The target was methylated-DNA-protein-cysteine methyltransferase, a DNA repair protein that transfers alkyl groups from damaged guanine to one of its own cysteines.

Target sequence: MAILNGSCRLDLWYVHVAWQDDLVYRVRFAREGIAGSVPEEILRYCAGRPADLSSLRSIATEGETTFAKIYRAVRAIPCGETVTYGEVARMVGTAPRAVGAAMARNPTPIVVPCHRVVAKAGIGGFSPDLAIKETLLALERRGDVCTLEKRGVNR

The binder was a nanobody of 124 residues, with this starting sequence: EVQLVESGGGVVQPGRSLRLSCAASGFLFSYSAMHWVRQAPGKGLEWIGNISFTGSTIYNPSLKSLVTISRDDSTNTLYLQMNSLRAEDTAIYYCARAHYTFDGSVWYSYLDSWGKGTLVTVSS

The site combined helices and loops of the target. Helical residues A73, A76, V88 and M91 offered a nonpolar patch beside E87. The loop from C79 to V83 presented backbone groups and the acidic E81, while V118, I123 and L137 formed another nonpolar surface near R141. The target's C-terminal tail, ending at R155, completed the site. Numbering is sequential along each chain and follows no antibody scheme.

Each candidate was made from the best design so far, the incumbent, and compared with it. All structures and binding effects described here were computed, and none was measured.

## Candidate 1: F53->Q/Y100->R

The paired edit F53->Q/Y100->R was predicted to weaken binding greatly. In the incumbent, F53 of CDR2 lay against target G80, E81, T82, L137 and R141, while Y100 of CDR3 rested on target V83 and E87. The candidate could not be placed reliably on the target. Trading aromatic rings for flexible polar chains probably cost packing, although the effects of the two edits could not be separated. The starting design remained the incumbent.

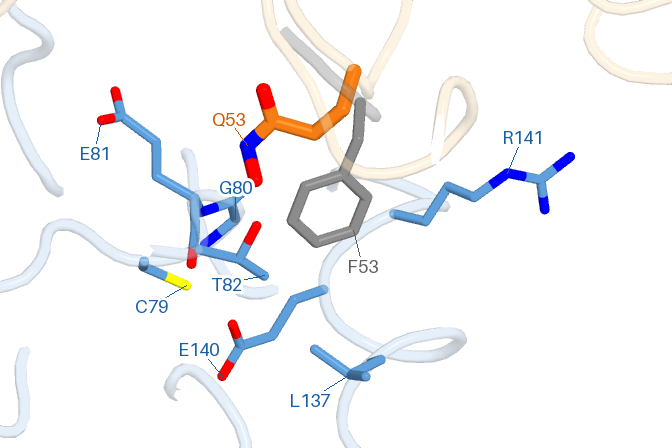
The F53->Q edit near target C79 to T82, L137, E140 and R141, with the old side chain in gray, the new one in orange and target residues in blue. Each close-up shows one of several predicted models, with close polar atoms joined by dashes; some don't hold up in repeat predictions, and the text doesn't count them.

## Candidate 2: I58->K

I58->K, in CDR2, left predicted binding essentially unchanged. Isoleucine had made no consistent contact, whereas lysine hydrogen-bonded to the backbone of target R151. Binder Y108 and S109 also gained contacts with target N154. These additions brought no net benefit, perhaps because exposed hydrogen bonds compete with water and restrain flexible groups. The edit was not kept.

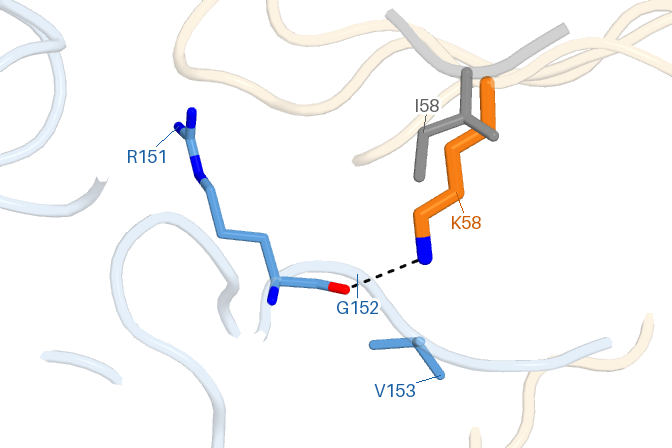
The I58->K edit beside target R151, G152 and V153.

## Candidate 3: T54->R

T54->R was computed to be unfavorable. The compact CDR2 threonine had sat against target G80 and R141, and with arginine no dependable binding geometry emerged. A long, positively charged side chain may have been hard to accommodate beside the target's own arginine. Threonine stayed.

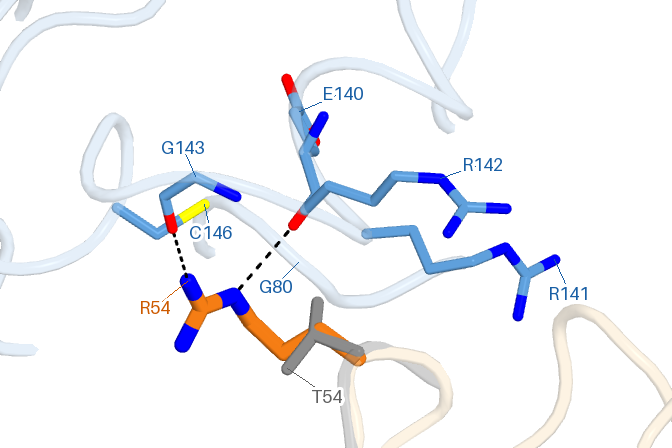
The T54->R edit with target G80, E140 to G143 and C146.

## Candidate 4: T54->K

At the same position, T54->K produced a large predicted loss and was discarded. Threonine's fit against target G80 and R141 gave way to a complex too uncertain to interpret. Lysine and arginine share length and positive charge, so either property could have caused the trouble near R141.

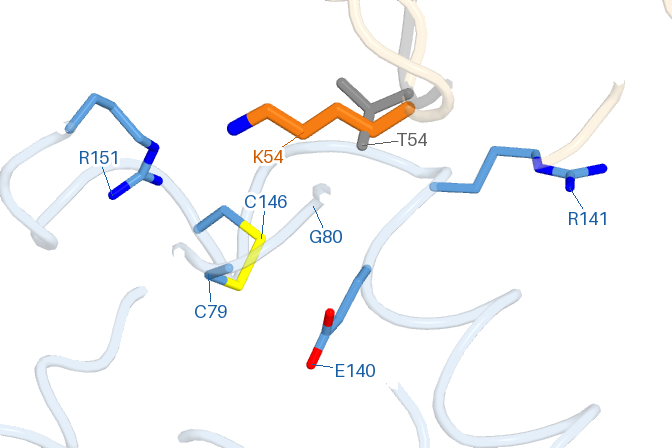
The T54->K edit with target C79, G80, E140, R141, C146 and R151.

## Candidate 5: L28->I

With L28->I in CDR1, the modelled interface deteriorated sharply. Leucine had nestled against target V118, G122 and I123, its backbone hydrogen-bonded to that of target K120. The isoleucine variant had no well-defined placement and was dropped. Isoleucine branches closer to the backbone than leucine does, so the result suggested that shape mattered here even when size and hydrophobicity were preserved.

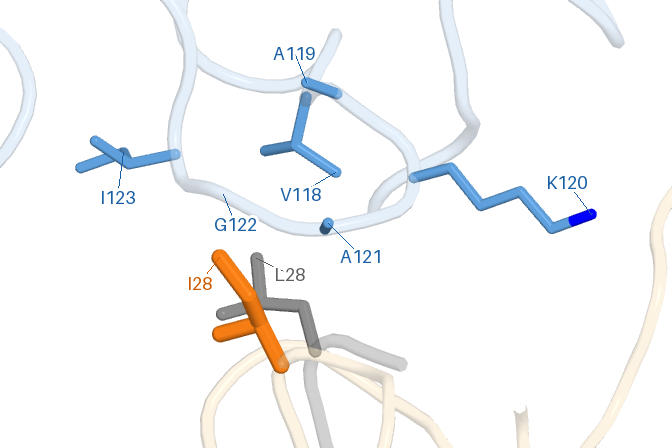
The L28->I edit beside the target stretch from V118 to I123.

## Candidate 6: F102->V

F102->V was computed to be strongly unfavorable. This CDR3 phenylalanine had covered target A73, A76 and M91 on the helical patch. Valine may have fitted that surface poorly, or its branching may have disturbed the loop, but without a trustworthy model of the complex neither idea could be checked. The incumbent stood.

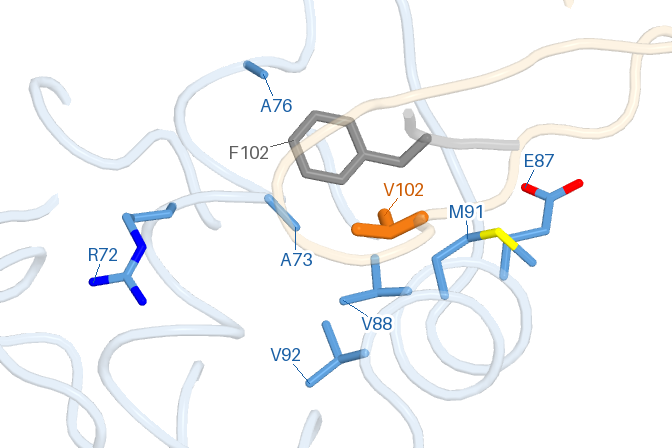
The F102->V variant laid onto the earlier design's pose, near target residues including A73, A76, V88 and M91.

## Candidate 7: Y31->T/S56->W

A large predicted loss followed Y31->T/S56->W. In CDR1, Y31 had contacted target I123, L137 and R141, with a hydrogen bond to R141 and a backbone hydrogen bond to target T82. S56 of CDR2 had only grazed target K150. The candidate's position on the target was unresolved. Removing the well-engaged tyrosine was a plausible cause, though the bulky tryptophan could also have contributed. Neither edit was retained.

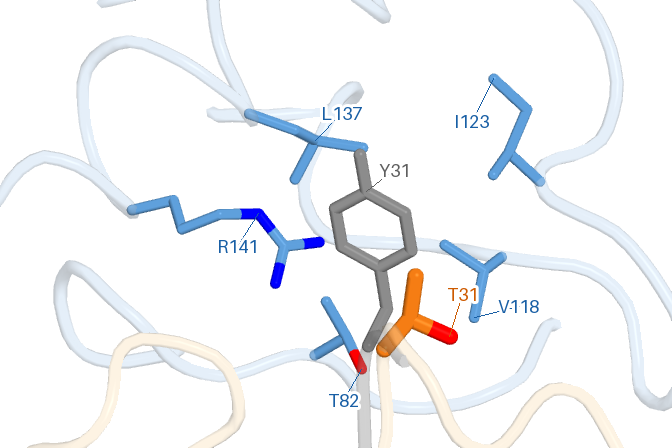
The Y31->T edit, with the variant laid onto the earlier design's pose, among target T82, V118, I123, L137 and R141.

## Candidate 8: F102->G/S109->F

The CDR3 pair F102->G/S109->F was predicted to strengthen binding. Glycine gave up the ring's packing against target A73, A76 and M91, keeping only a marginal contact with M91. At binder position 109, serine's hydrogen bonds to the backbone of target R155 were replaced by phenylalanine resting on target V153.

Burying nonpolar surface on the tail may have been worth more than the lost hydrogen bonds, and glycine may have let the loop settle more comfortably. This comparison alone could not divide the credit. Both edits entered the new incumbent.

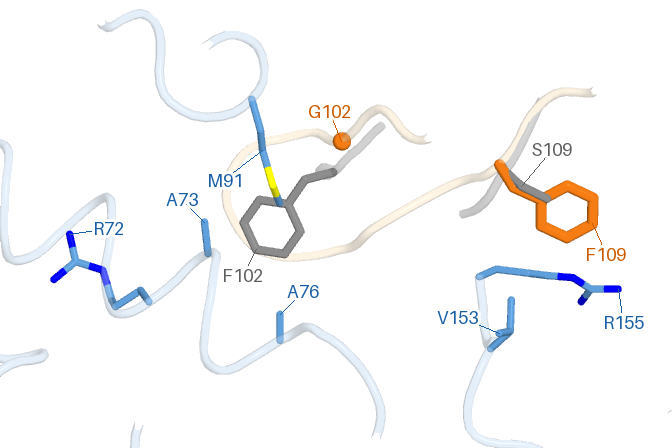
The F102->G/S109->F edits with target R72, A73, A76, M91, V153 and R155.

## Candidate 9: S52->N

The modelled interface improved with S52->N in CDR2. Serine had only brushed target G80 and E81, whereas asparagine lay against G80 and hydrogen-bonded to its backbone. Glycine leaves its backbone unusually accessible, and the longer amide side chain apparently had the reach to use it. N52 was carried forward alongside G102 and F109.

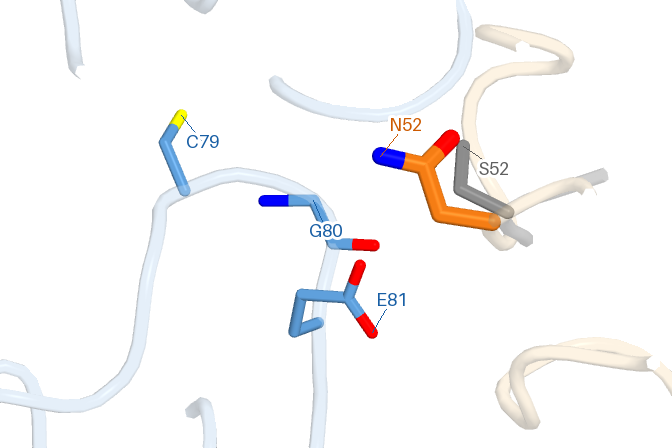
The S52->N edit beside target C79, G80 and E81.

## Candidate 10: G102->F

G102->F, which restored the starting residue, was predicted to weaken binding. The ring regained its contacts with target A73, A76 and M91, and binder N50, N52 and S56 picked up contacts with target R151. The contacts therefore did not explain the loss.

This candidate did isolate position 102: with N52 and F109 present, glycine was preferred to phenylalanine, possibly for its backbone freedom. Since valine had fared badly in the starting design, no simple rule that smaller was better followed. G102 was kept.

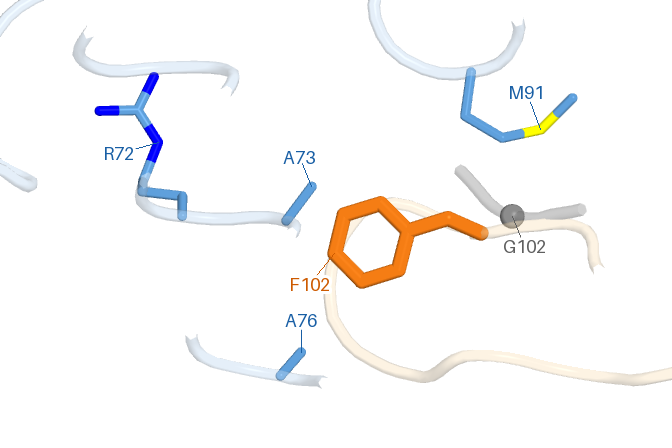
The G102->F edit facing target R72, A73, A76 and M91.

## Candidate 11: Y31->F/F109->Y

Y31->F/F109->Y, removing a hydroxyl from one ring and adding it to another, was computed to be unfavorable. F31 preserved the packing and the backbone hydrogen bond to target T82, but lost tyrosine's hydrogen bond to target R141. Binder F53 also lost contact with target L137.

Y109 did just what F109 did in the incumbent, lying along target V153, N154 and R155 with a backbone hydrogen bond to N154. The contacts thus pointed toward position 31, although the paired edit could not prove it. Neither change was adopted.

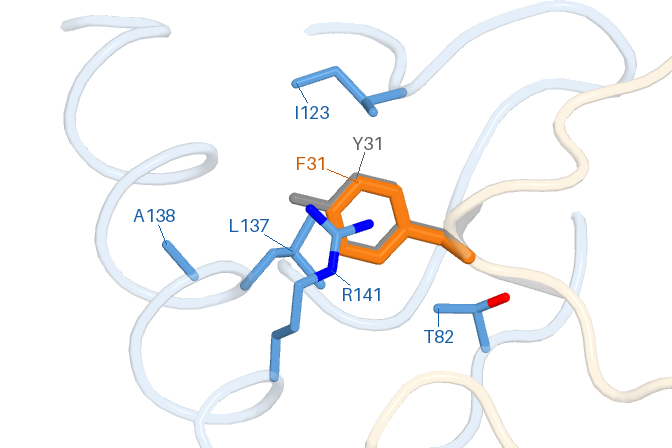
The Y31->F edit among target T82, I123, L137, A138 and R141.

## Candidate 12: D103->K

The charge reversal D103->K in CDR3 brought a large predicted loss. Aspartate and lysine each made only glancing contact with target M91, so direct contacts offered no explanation. An effect on loop conformation or longer-range electrostatics was possible. Aspartate was retained.

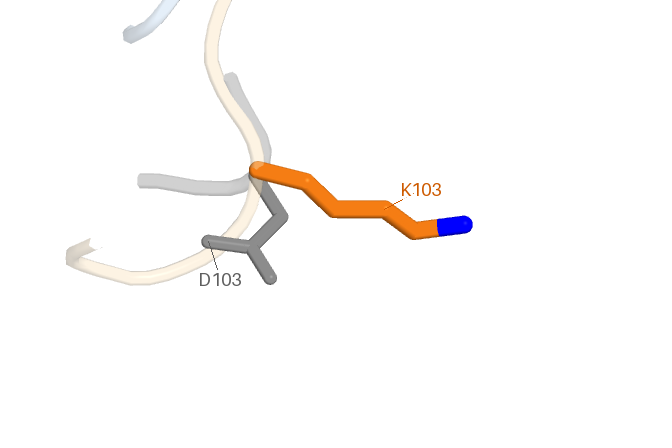
The D103->K edit, with no target residue close enough to be drawn.

## Candidate 13: Y100->I

Y100->I was predicted to weaken binding substantially. The incumbent's tyrosine spanned target V83, E87 and V153 and made a backbone hydrogen bond to E87. Isoleucine yielded no reliable arrangement of the complex and was rejected. Hydrophobic character alone seemed insufficient where a broad ring had reached both the body of the target and its tail.

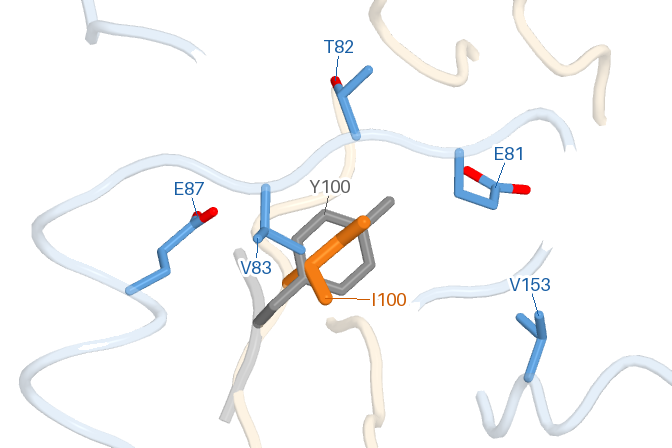
The Y100->I edit with target E81, T82, V83, E87 and V153.

## Candidate 14: Y100->D

With Y100->D, the modelled interface deteriorated severely. Tyrosine's contacts with target V83, E87 and V153 had no interpretable replacement, since the binder's placement was uncertain. Aspartate removed the ring and would have put negative charge near target E81 and E87. Because neutral isoleucine had also fared poorly, as had the pair containing arginine, loss of the ring was the simplest shared explanation. Y100 stayed.

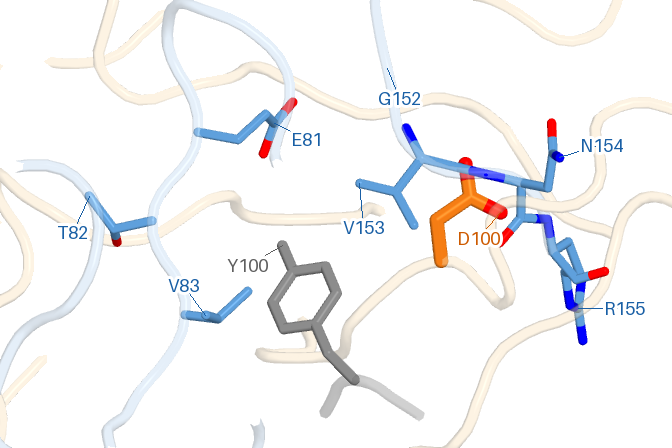
The Y100->D variant laid onto the earlier design's pose, near target E81 to V83 and G152 to R155.

## Candidate 15: Y31->Q

Y31->Q was computed to be highly unfavorable. Tyrosine had combined packing against target I123, L137 and R141 with hydrogen bonding, and the glutamine variant settled into no clear binding mode. Glutamine can form hydrogen bonds but lacks a broad nonpolar face. Together with the earlier threonine and phenylalanine pairs, this suggested that the position used both ring and hydroxyl. The incumbent was unchanged.

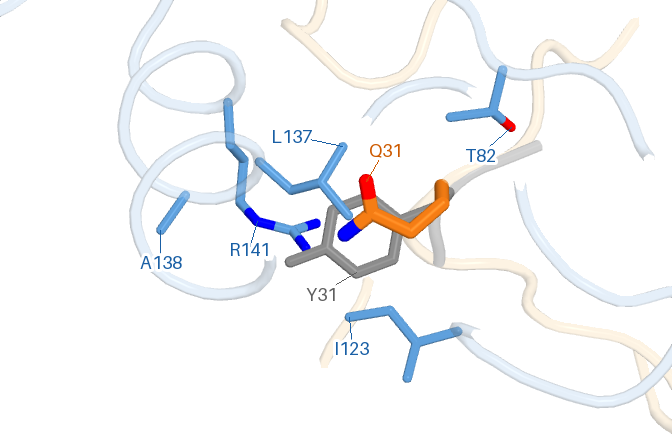
The Y31->Q edit among target T82, I123, L137, A138 and R141.

## Candidate 16: F53->A/T54->K

For F53->A/T54->K, the predicted loss was large. In the incumbent, F53 bridged target loop residues G80 to T82 and helical residues L137, E140 and R141, with its backbone bonded to that of G80. T54 lay against target G80 and R141. The candidate could not be positioned with any certainty and was set aside. Alanine presumably gave up much of the bridge, but T54->K alone had already been very costly in the starting design, so the share due to F53->A remained unknown.

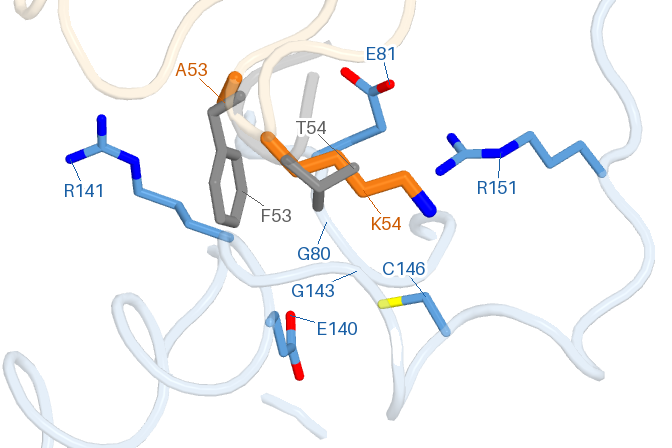
The F53->A/T54->K edits near target residues including G80, E81, E140 and R141.

## Candidate 17: S30->R/F109->S

Binding was predicted to weaken greatly with S30->R/F109->S. S30 of CDR1 had made a backbone hydrogen bond to target R141, and F109 had lain along the target's tail from V153 to R155. No credible complex was obtained. Arginine might have repelled or crowded R141, while serine removed the aromatic surface facing the tail. Either or both could have been responsible, and neither was kept.

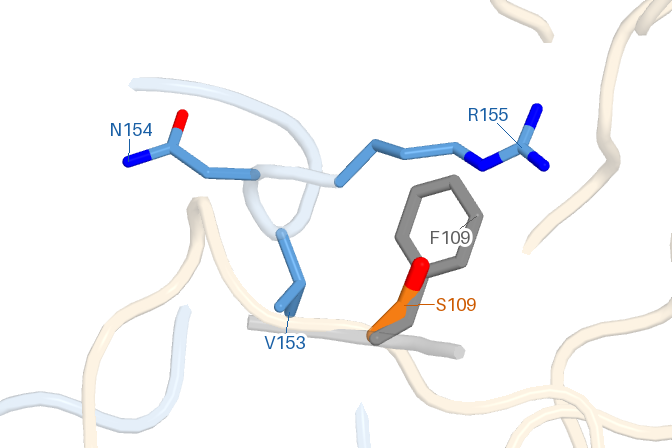
The F109->S edit, with the variant laid onto the earlier design's pose, beside target V153, N154 and R155.

## Candidate 18: A33->S

A33->S in CDR1 gave a predicted gain. Alanine had scarcely reached target E81, whereas serine formed a hydrogen bond with it. The added hydroxyl probably supplied a partner for the acidic side chain with little extra bulk. The edit joined the incumbent.

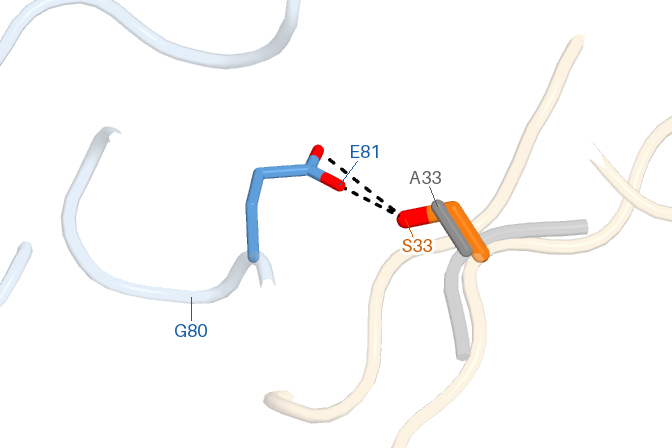
The A33->S edit beside target G80 and E81.

## The resulting design

Candidate 18 was the best design overall. It carried A33->S/S52->N/F102->G/S109->F and was predicted to bind much more strongly than the starting design, with a confidently modelled interface.

Final sequence: EVQLVESGGGVVQPGRSLRLSCAASGFLFSYSSMHWVRQAPGKGLEWIGNINFTGSTIYNPSLKSLVTISRDDSTNTLYLQMNSLRAEDTAIYYCARAHYTGDGSVWYFYLDSWGKGTLVTVSS

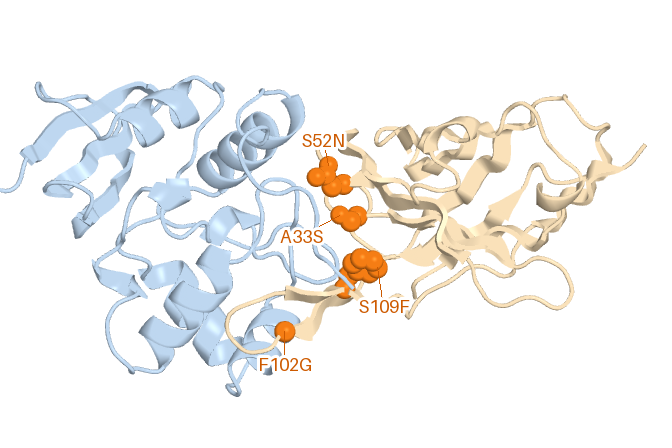
The whole final complex, with the target in pale blue, the binder in pale orange and the side chains that differ from the start as orange spheres.

## What the target wanted from a binder

The predictions favored an interface built on aromatic and nonpolar side chains of particular shapes. Binder L28 fitted the target loop around V118 and I123, Y31 supplied a ring and a hydroxyl beside target L137 and R141, and F53 bridged the target's G80 loop and the neighbouring helix. In CDR3, Y100 covered target V83, E87 and V153 and, in the final model, hydrogen-bonded to E81, while binder Y108 and F109 lined the tail. Binder W107 occupied the patch around target A73, V88 and M91, and framework D73 formed a salt bridge with target R141, although no edit tested Y108, W107 or D73.

Around this core, the predictions favored compact polar residues: binder S33 to pair with target E81, N52 to reach the backbone of target G80, and T54 beside target R141. They also preferred aspartate at binder position 103 and, with N52 and F109 present, glycine at 102.

The changes to avoid, by the same predictions, were removing the rings at binder positions 31 and 100, moving the branch point at 28, and placing long, positively charged side chains at 54 or lysine at 103. Extra contacts alone were an unreliable guide, as they brought no predicted gain at position 58 and accompanied a predicted loss at 102.